A nanobody against large ribosomal subunit protein eL31

The surface this nanobody covers runs across a sheet of strands and two helical stretches, mixing charged side chains with small nonpolar patches. It belongs to the large ribosomal subunit protein eL31 from Nitrososphaerota. None of these binders has been made or tested, and every structure and binding effect is a prediction.

Target sequence: MSQLRKEVTLNLREAYEAPKLRRAKRALNIIREKAARIAKTERVKISEELARFIFSRSIERPPRKVTVVVEKDEEGEAIVSLGGEVAAEQGADQ

Starting nanobody: QVQLQESGGGLVQAGGSLRLSCAASGNIFSRYTNGWYRQAPGKEREFVAAIYPLGSTNYADSVKGRFTISRDNAKNTVYLQMNSLKPEDTAVYYCASGNPLYWGQGTQVTVSS

Numbering is sequential along each chain, with no antibody scheme. At the start, the binder's CDR1 meets the target's acidic pair, E48 and E49. CDR2 lies along the strands, around target R5, V69, E71 and I79. CDR3 reaches target E49, R52, L82 and A87, while the binder's framework residues Y37 and F47 cover target G84, E85 and A88. All replacements are in the binder, and each variant is compared with the running best, initially this design.

1. L54D+T57Q is predicted to diminish binding. In CDR2, L54 packs against target E71, K72, D73 and I79, and the T57 backbone hydrogen-bonds to target R5. The variant has no reliable placement, so its new contacts are unknown. Aspartate beside two acidic residues may be unfavorable, but the two replacements cannot be separated here.

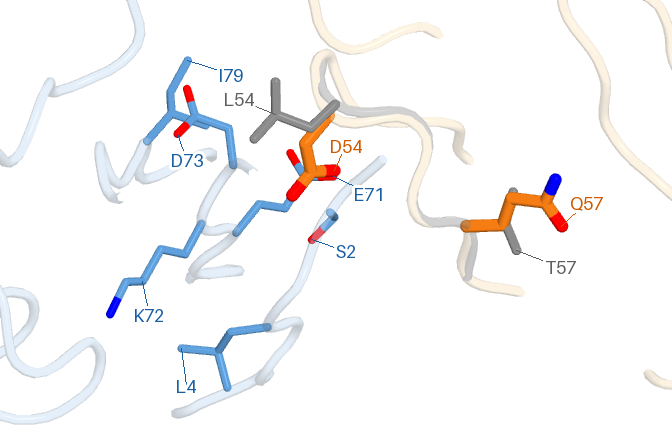
L54D+T57Q overlaid on the earlier pose near target E71, D73 and I79, with old side chains gray, new ones orange and target residues blue. The close-ups each come from a single predicted structure, whose polar contacts are dashed; the text counts only contacts that most of the models share.

2. Y32R+L54P comes out behind in the prediction. Y32, in CDR1, packs on target E48 and hydrogen-bonds to it. Arginine might suit that acid, but proline at 54 restricts the loop and removes a backbone NH near target E71. The modelled complex is uncertain, and either change could be responsible.

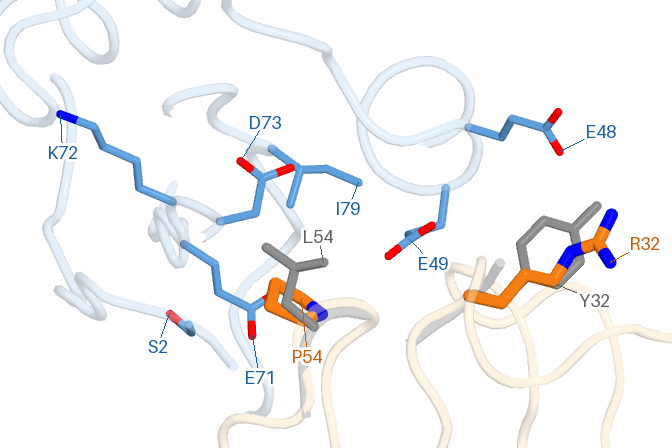
Y32R+L54P overlaid on the earlier pose near target E48, E49, E71 and I79.

3. G98K comes out about level in the prediction. This CDR3 glycine only grazes target E49, whereas the lysine hydrogen-bonds to the backbone of target G84. The new bond may merely repay the cost of ordering a flexible side chain, and the running best keeps glycine.

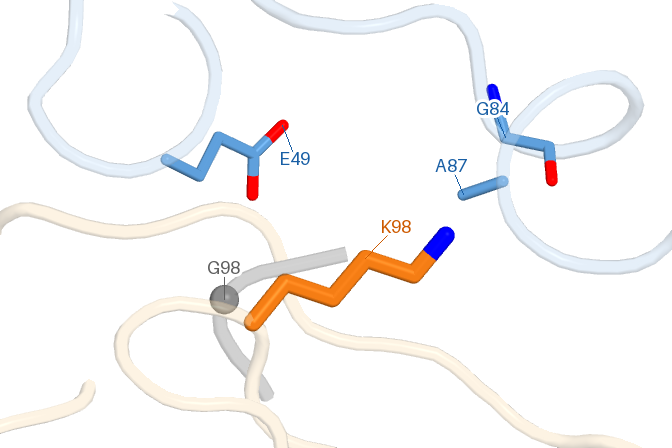
G98K with target E49, G84 and A87.

4. With P53R+S56D, the variant falls behind in the prediction. In CDR2, P53 rests on target I79, while S56 packs on target R5 and E71 and hydrogen-bonds to E71 through both backbone and side chain. No dependable pose emerges. Arginine may be a poor partner for the nonpolar isoleucine, though aspartate's share is unresolved.

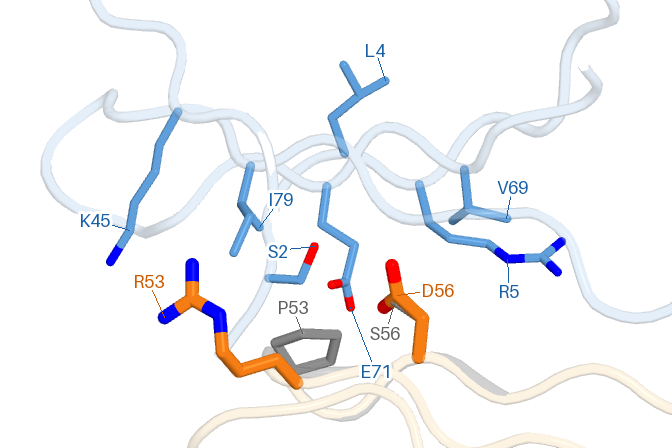
P53R+S56D overlaid on the earlier pose near target R5, E71 and I79.

5. L101F is predicted to boost binding. This CDR3 position packs on target R52 both before and after the replacement. A flat aromatic ring can offer arginine a broader surface and a cation–π attraction, which may explain the gain. F101 joins the running best.

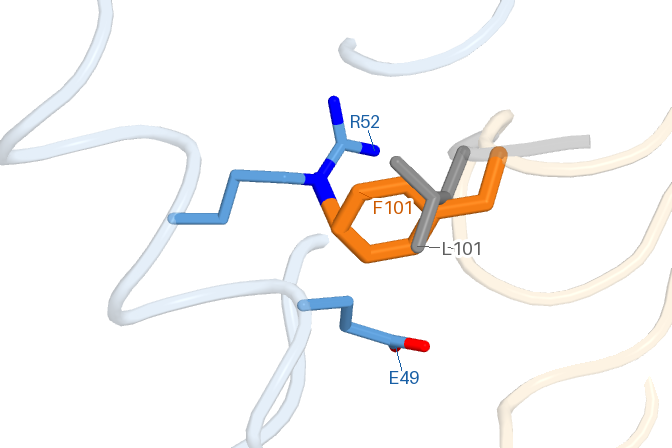
L101F with target E49 and R52.

6. L54Q is predicted to diminish binding sharply. In the running best, the leucine touches target S2 as well as E71, K72, D73 and I79. With glutamine, the nanobody cannot be placed with confidence. The lengths are similar, so the likely problem is a polar amide where a nonpolar tip used to fit.

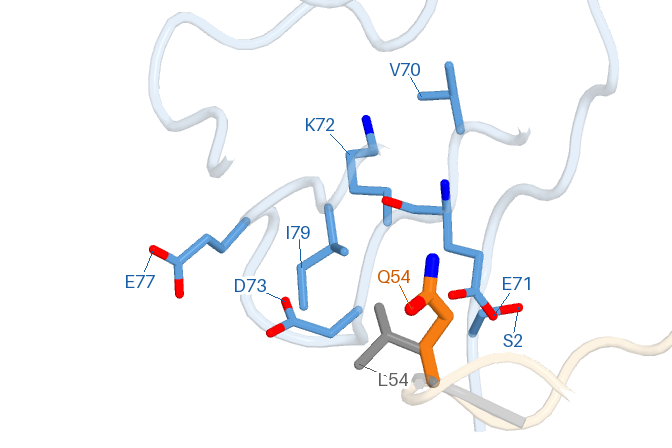
L54Q overlaid on the earlier pose near target E71, K72, D73 and I79.

7. Y52I+L54R comes out far behind in the prediction. The binder's Y52, in CDR2, packs on target V69 and S81 and hydrogen-bonds to the backbone of target G84. Isoleucine lacks its reach and its hydroxyl, and arginine puts a charge on the leucine's packing site. The pose is unreliable, and the loss belongs to the pair.

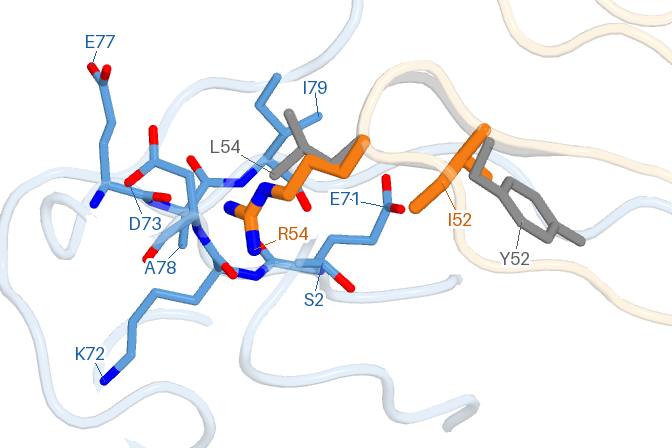
Y52I+L54R overlaid on the earlier pose near target E71, D73 and I79.

8. For T33A+N99E, the prediction is greatly diminished binding. T33, in CDR1, makes backbone and side-chain hydrogen bonds to target E49, and N99, in CDR3, now rests on target A87. Alanine removes the hydroxyl and glutamate brings negative charge near E49. Either might explain why no convincing complex forms in the model.

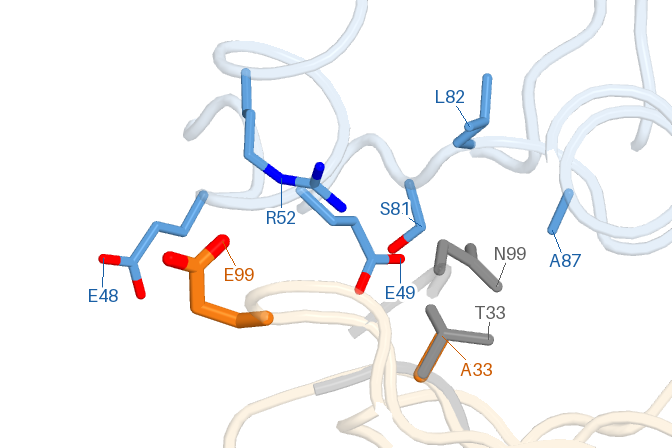
T33A+N99E overlaid on the earlier pose near target E48, E49 and A87.

9. S56P lands far behind in the prediction, without a trustworthy pose. Serine's backbone and hydroxyl both bond to target E71, and proline can donate a hydrogen bond from neither backbone nor side chain. Its ring may also distort the CDR2 turn around that glutamate.

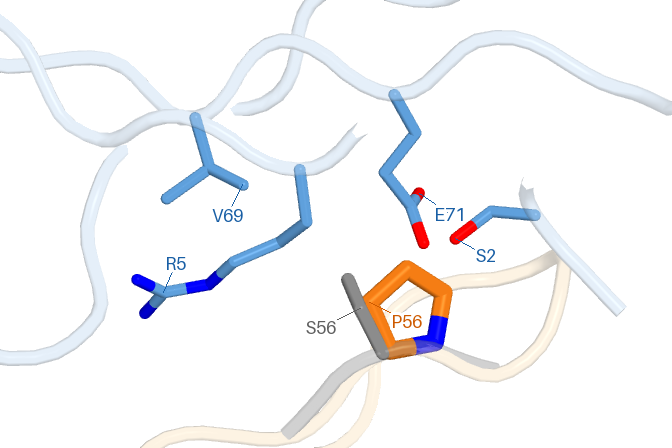
S56P overlaid on the earlier pose near target R5, V69 and E71.

10. L54N is predicted to diminish binding substantially, and the nanobody's position becomes uncertain. Asparagine branches like leucine but is polar. As with glutamine, it probably cannot reproduce the packing on target I79 and the carbon-rich parts of target E71 and K72.

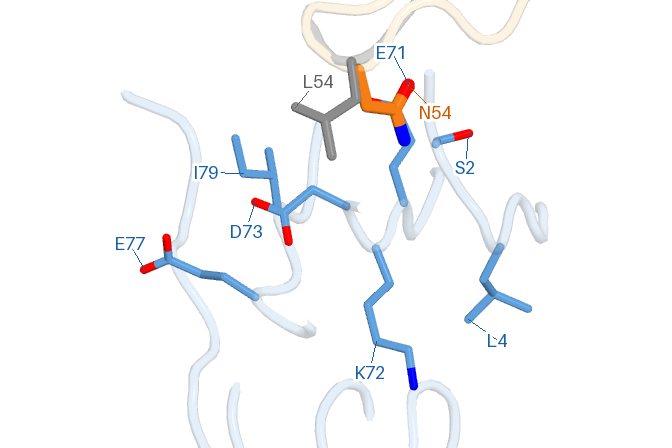
L54N overlaid on the earlier pose near target E71, K72 and I79.

11. S56K+P100V also comes out far behind in the prediction. P100, in CDR3, now only brushes target R52 and A87, though it may help shape the loop. Lysine complements the charge of target E71, but may be too long for serine's place beside target R5. Without a credible pose, both explanations stay open.

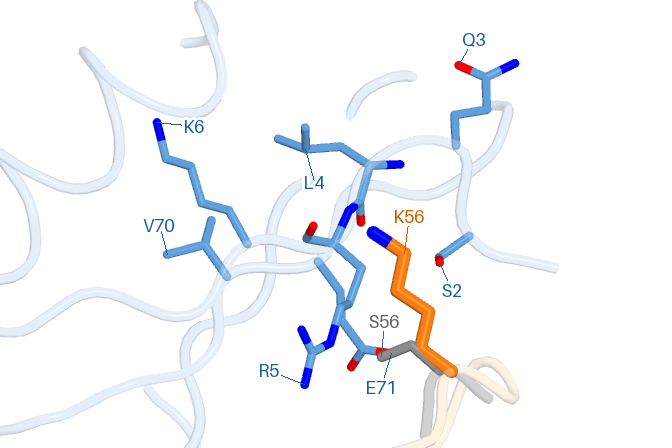
S56K overlaid on the earlier pose near target R5 and E71.

12. L54D alone is predicted to diminish binding severely, with no secure placement. This isolates a replacement from the first variant, although F101 is now present. Losing the nonpolar packing is the likely cause, perhaps compounded by repulsion from target E71 and D73.

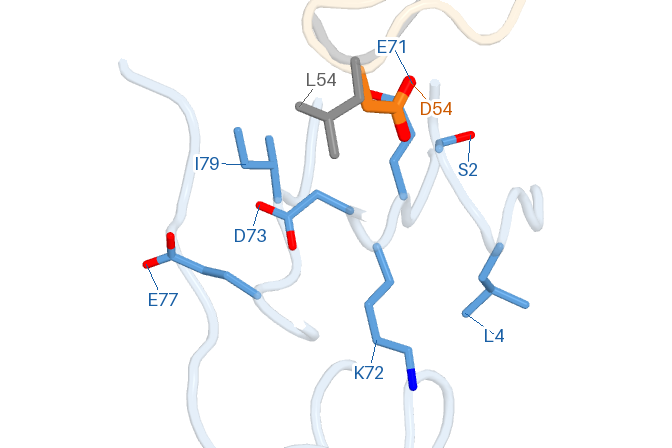
L54D overlaid on the earlier pose near target E71, D73 and I79.

13. P53L+N58S comes out ahead in the prediction. L53 keeps the packing on target I79 and adds a backbone hydrogen bond to target E71, plausibly through the NH that proline lacks. Further along CDR2, N58 packs on target R5 and bonds to both R5 and E7, whereas serine retains only the R5 bond. Neither replacement can take the credit alone, and both enter the running best.

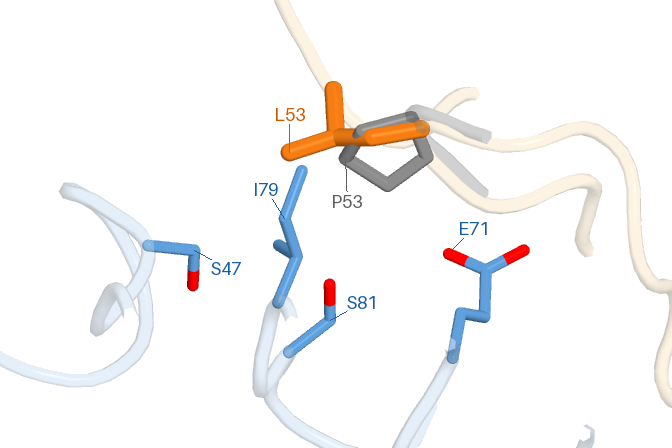
P53L with target E71, I79 and S81.

14. Y52R is predicted to diminish binding markedly. The tyrosine spans target V69, S81 and the G84 backbone, and the arginine variant yields no reliable arrangement. A flexible, charged chain probably cannot stand in for a rigid ring that packs along its face and hydrogen-bonds at its tip.

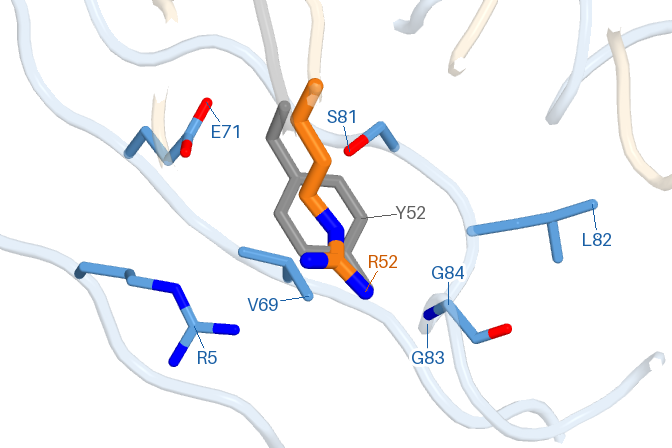
Y52R with target V69, S81 and G84.

15. The prediction puts L54N+F101E far behind, with the pose in doubt. The variant gives up leucine's packing around target I79 and the ring against target R52. Glutamate could in principle pair with that arginine, but L54N has already caused a large loss alone, so we learn little about F101E.

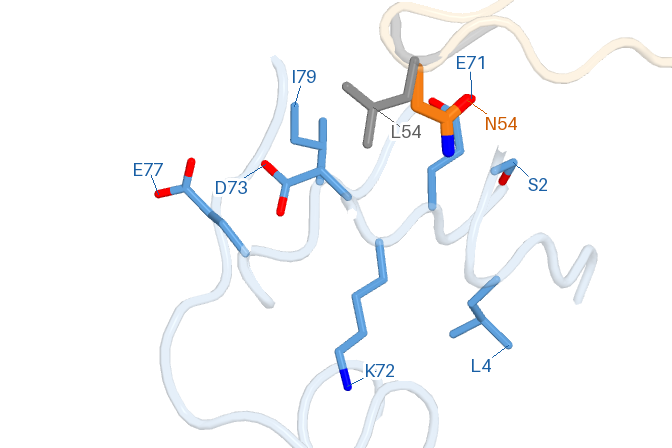
L54N overlaid on the earlier pose near target E71, K72, D73 and I79.

16. S56D is predicted to leave binding about unchanged. Aspartate keeps the packing on target R5 and E71 and the backbone bond to E71. It trades the side-chain bond to E71 for one to target S2, and sits close to E71's like charge. Elsewhere, the binder's N99 leaves target A87 and bonds to the backbone of target E49. These changes may offset one another, and serine stays. The result casts suspicion on P53R in the fourth variant, although the backgrounds differ.

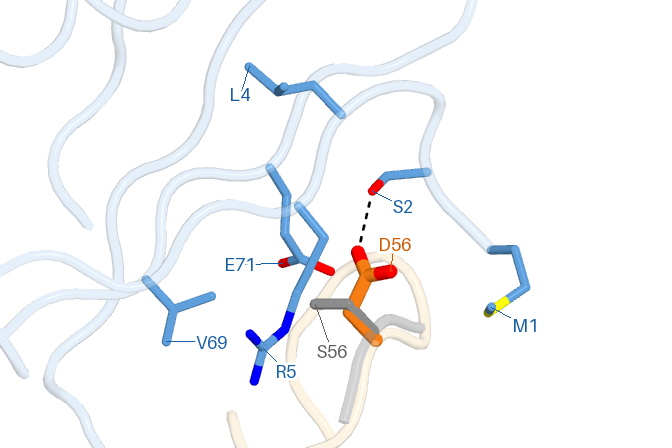
S56D with target S2, R5 and E71.

17. With L54N+G55E, the variant trails far behind in the prediction and has no well-defined pose. G55 supplies another CDR2 backbone bond to target E71. Glutamate could strain the turn or repel that residue, but L54N may be enough to explain the loss.

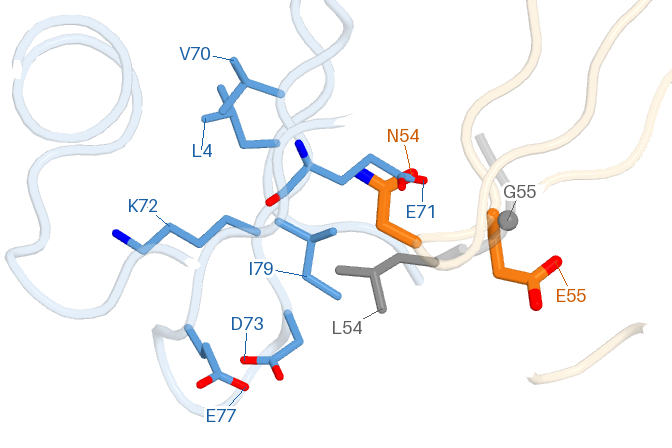
L54N+G55E overlaid on the earlier pose near target E71, D73 and I79.

18. Y52H+N99K is predicted to diminish binding greatly. Histidine still packs on target V69, but bonds to target S81 instead of the G84 backbone. Lysine keeps asparagine's contact with target A87, loses its packing on target E49 and bonds to the backbone of target G83. Tyrosine's longer reach may be missed, though these modest shifts do not fully explain so large a drop.

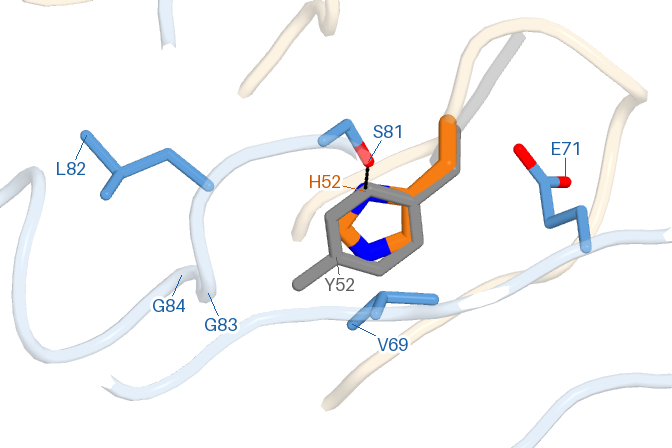
Y52H with target V69, S81 and G84.

19. N99Y comes out ahead in the prediction. Asparagine packs on target E49 and A87, whereas tyrosine lies against target L82, A87 and Q90. The larger ring probably covers this partly nonpolar patch better, and the gain comes even though the binder's S58 loses its bond to target R5. Y99 is carried forward.

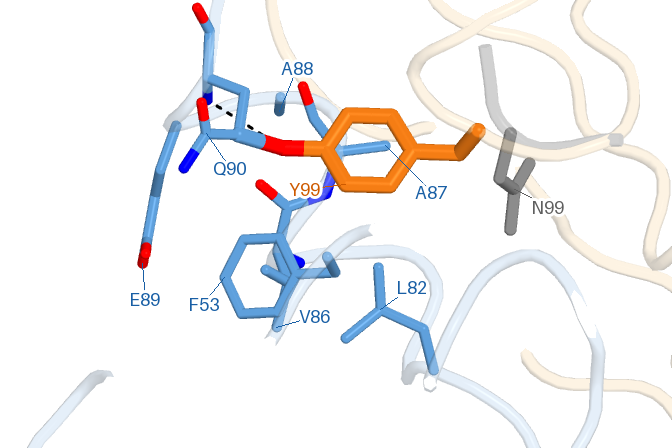
N99Y with target L82, A87 and Q90.

The best design overall carries P53L+N58S+N99Y+L101F. It comes out far ahead of the start in the prediction, and its interface is modelled with confidence.

Final nanobody: QVQLQESGGGLVQAGGSLRLSCAASGNIFSRYTNGWYRQAPGKEREFVAAIYLLGSTSYADSVKGRFTISRDNAKNTVYLQMNSLKPEDTAVYYCASGYPFYWGQGTQVTVSS

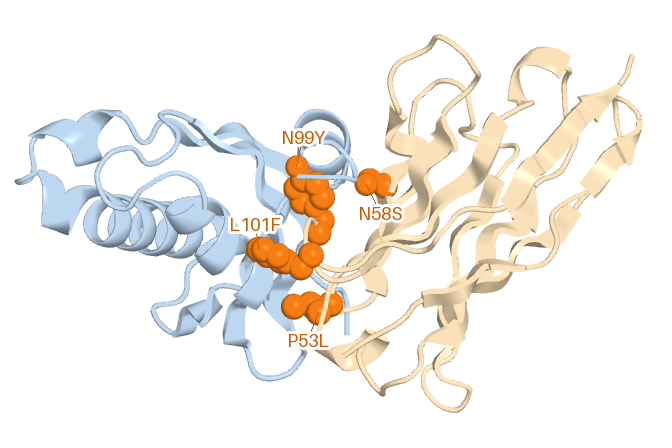
The whole final complex, with the target pale blue, the binder pale orange and side chains that differ from the start as orange spheres.

So what does this target want? The predictions favor a CDR2 whose backbone, from binder positions 53 to 56, hydrogen-bonds around target E71, with leucines at 53 and 54 against target I79. They favor tyrosine at binder 52, reaching from target V69 to G84, and a compact side chain at 56, where serine and aspartate both serve. In CDR3 they favor aromatic rings, with Y99 on target L82, A87 and Q90, and F101 on target E49 and R52.

The final model also keeps the binder's R31 salt bridge to target E48, the Y32 and T33 bonds to target E48 and E49, and framework Y37 and F47 around target G84, although no variant tests these singly. The predictions most clearly disfavor glutamine, asparagine or aspartate at binder 54, arginine at 52 and proline at 56. Charged as this surface is, they favor close packing and backbone hydrogen bonds over added charge.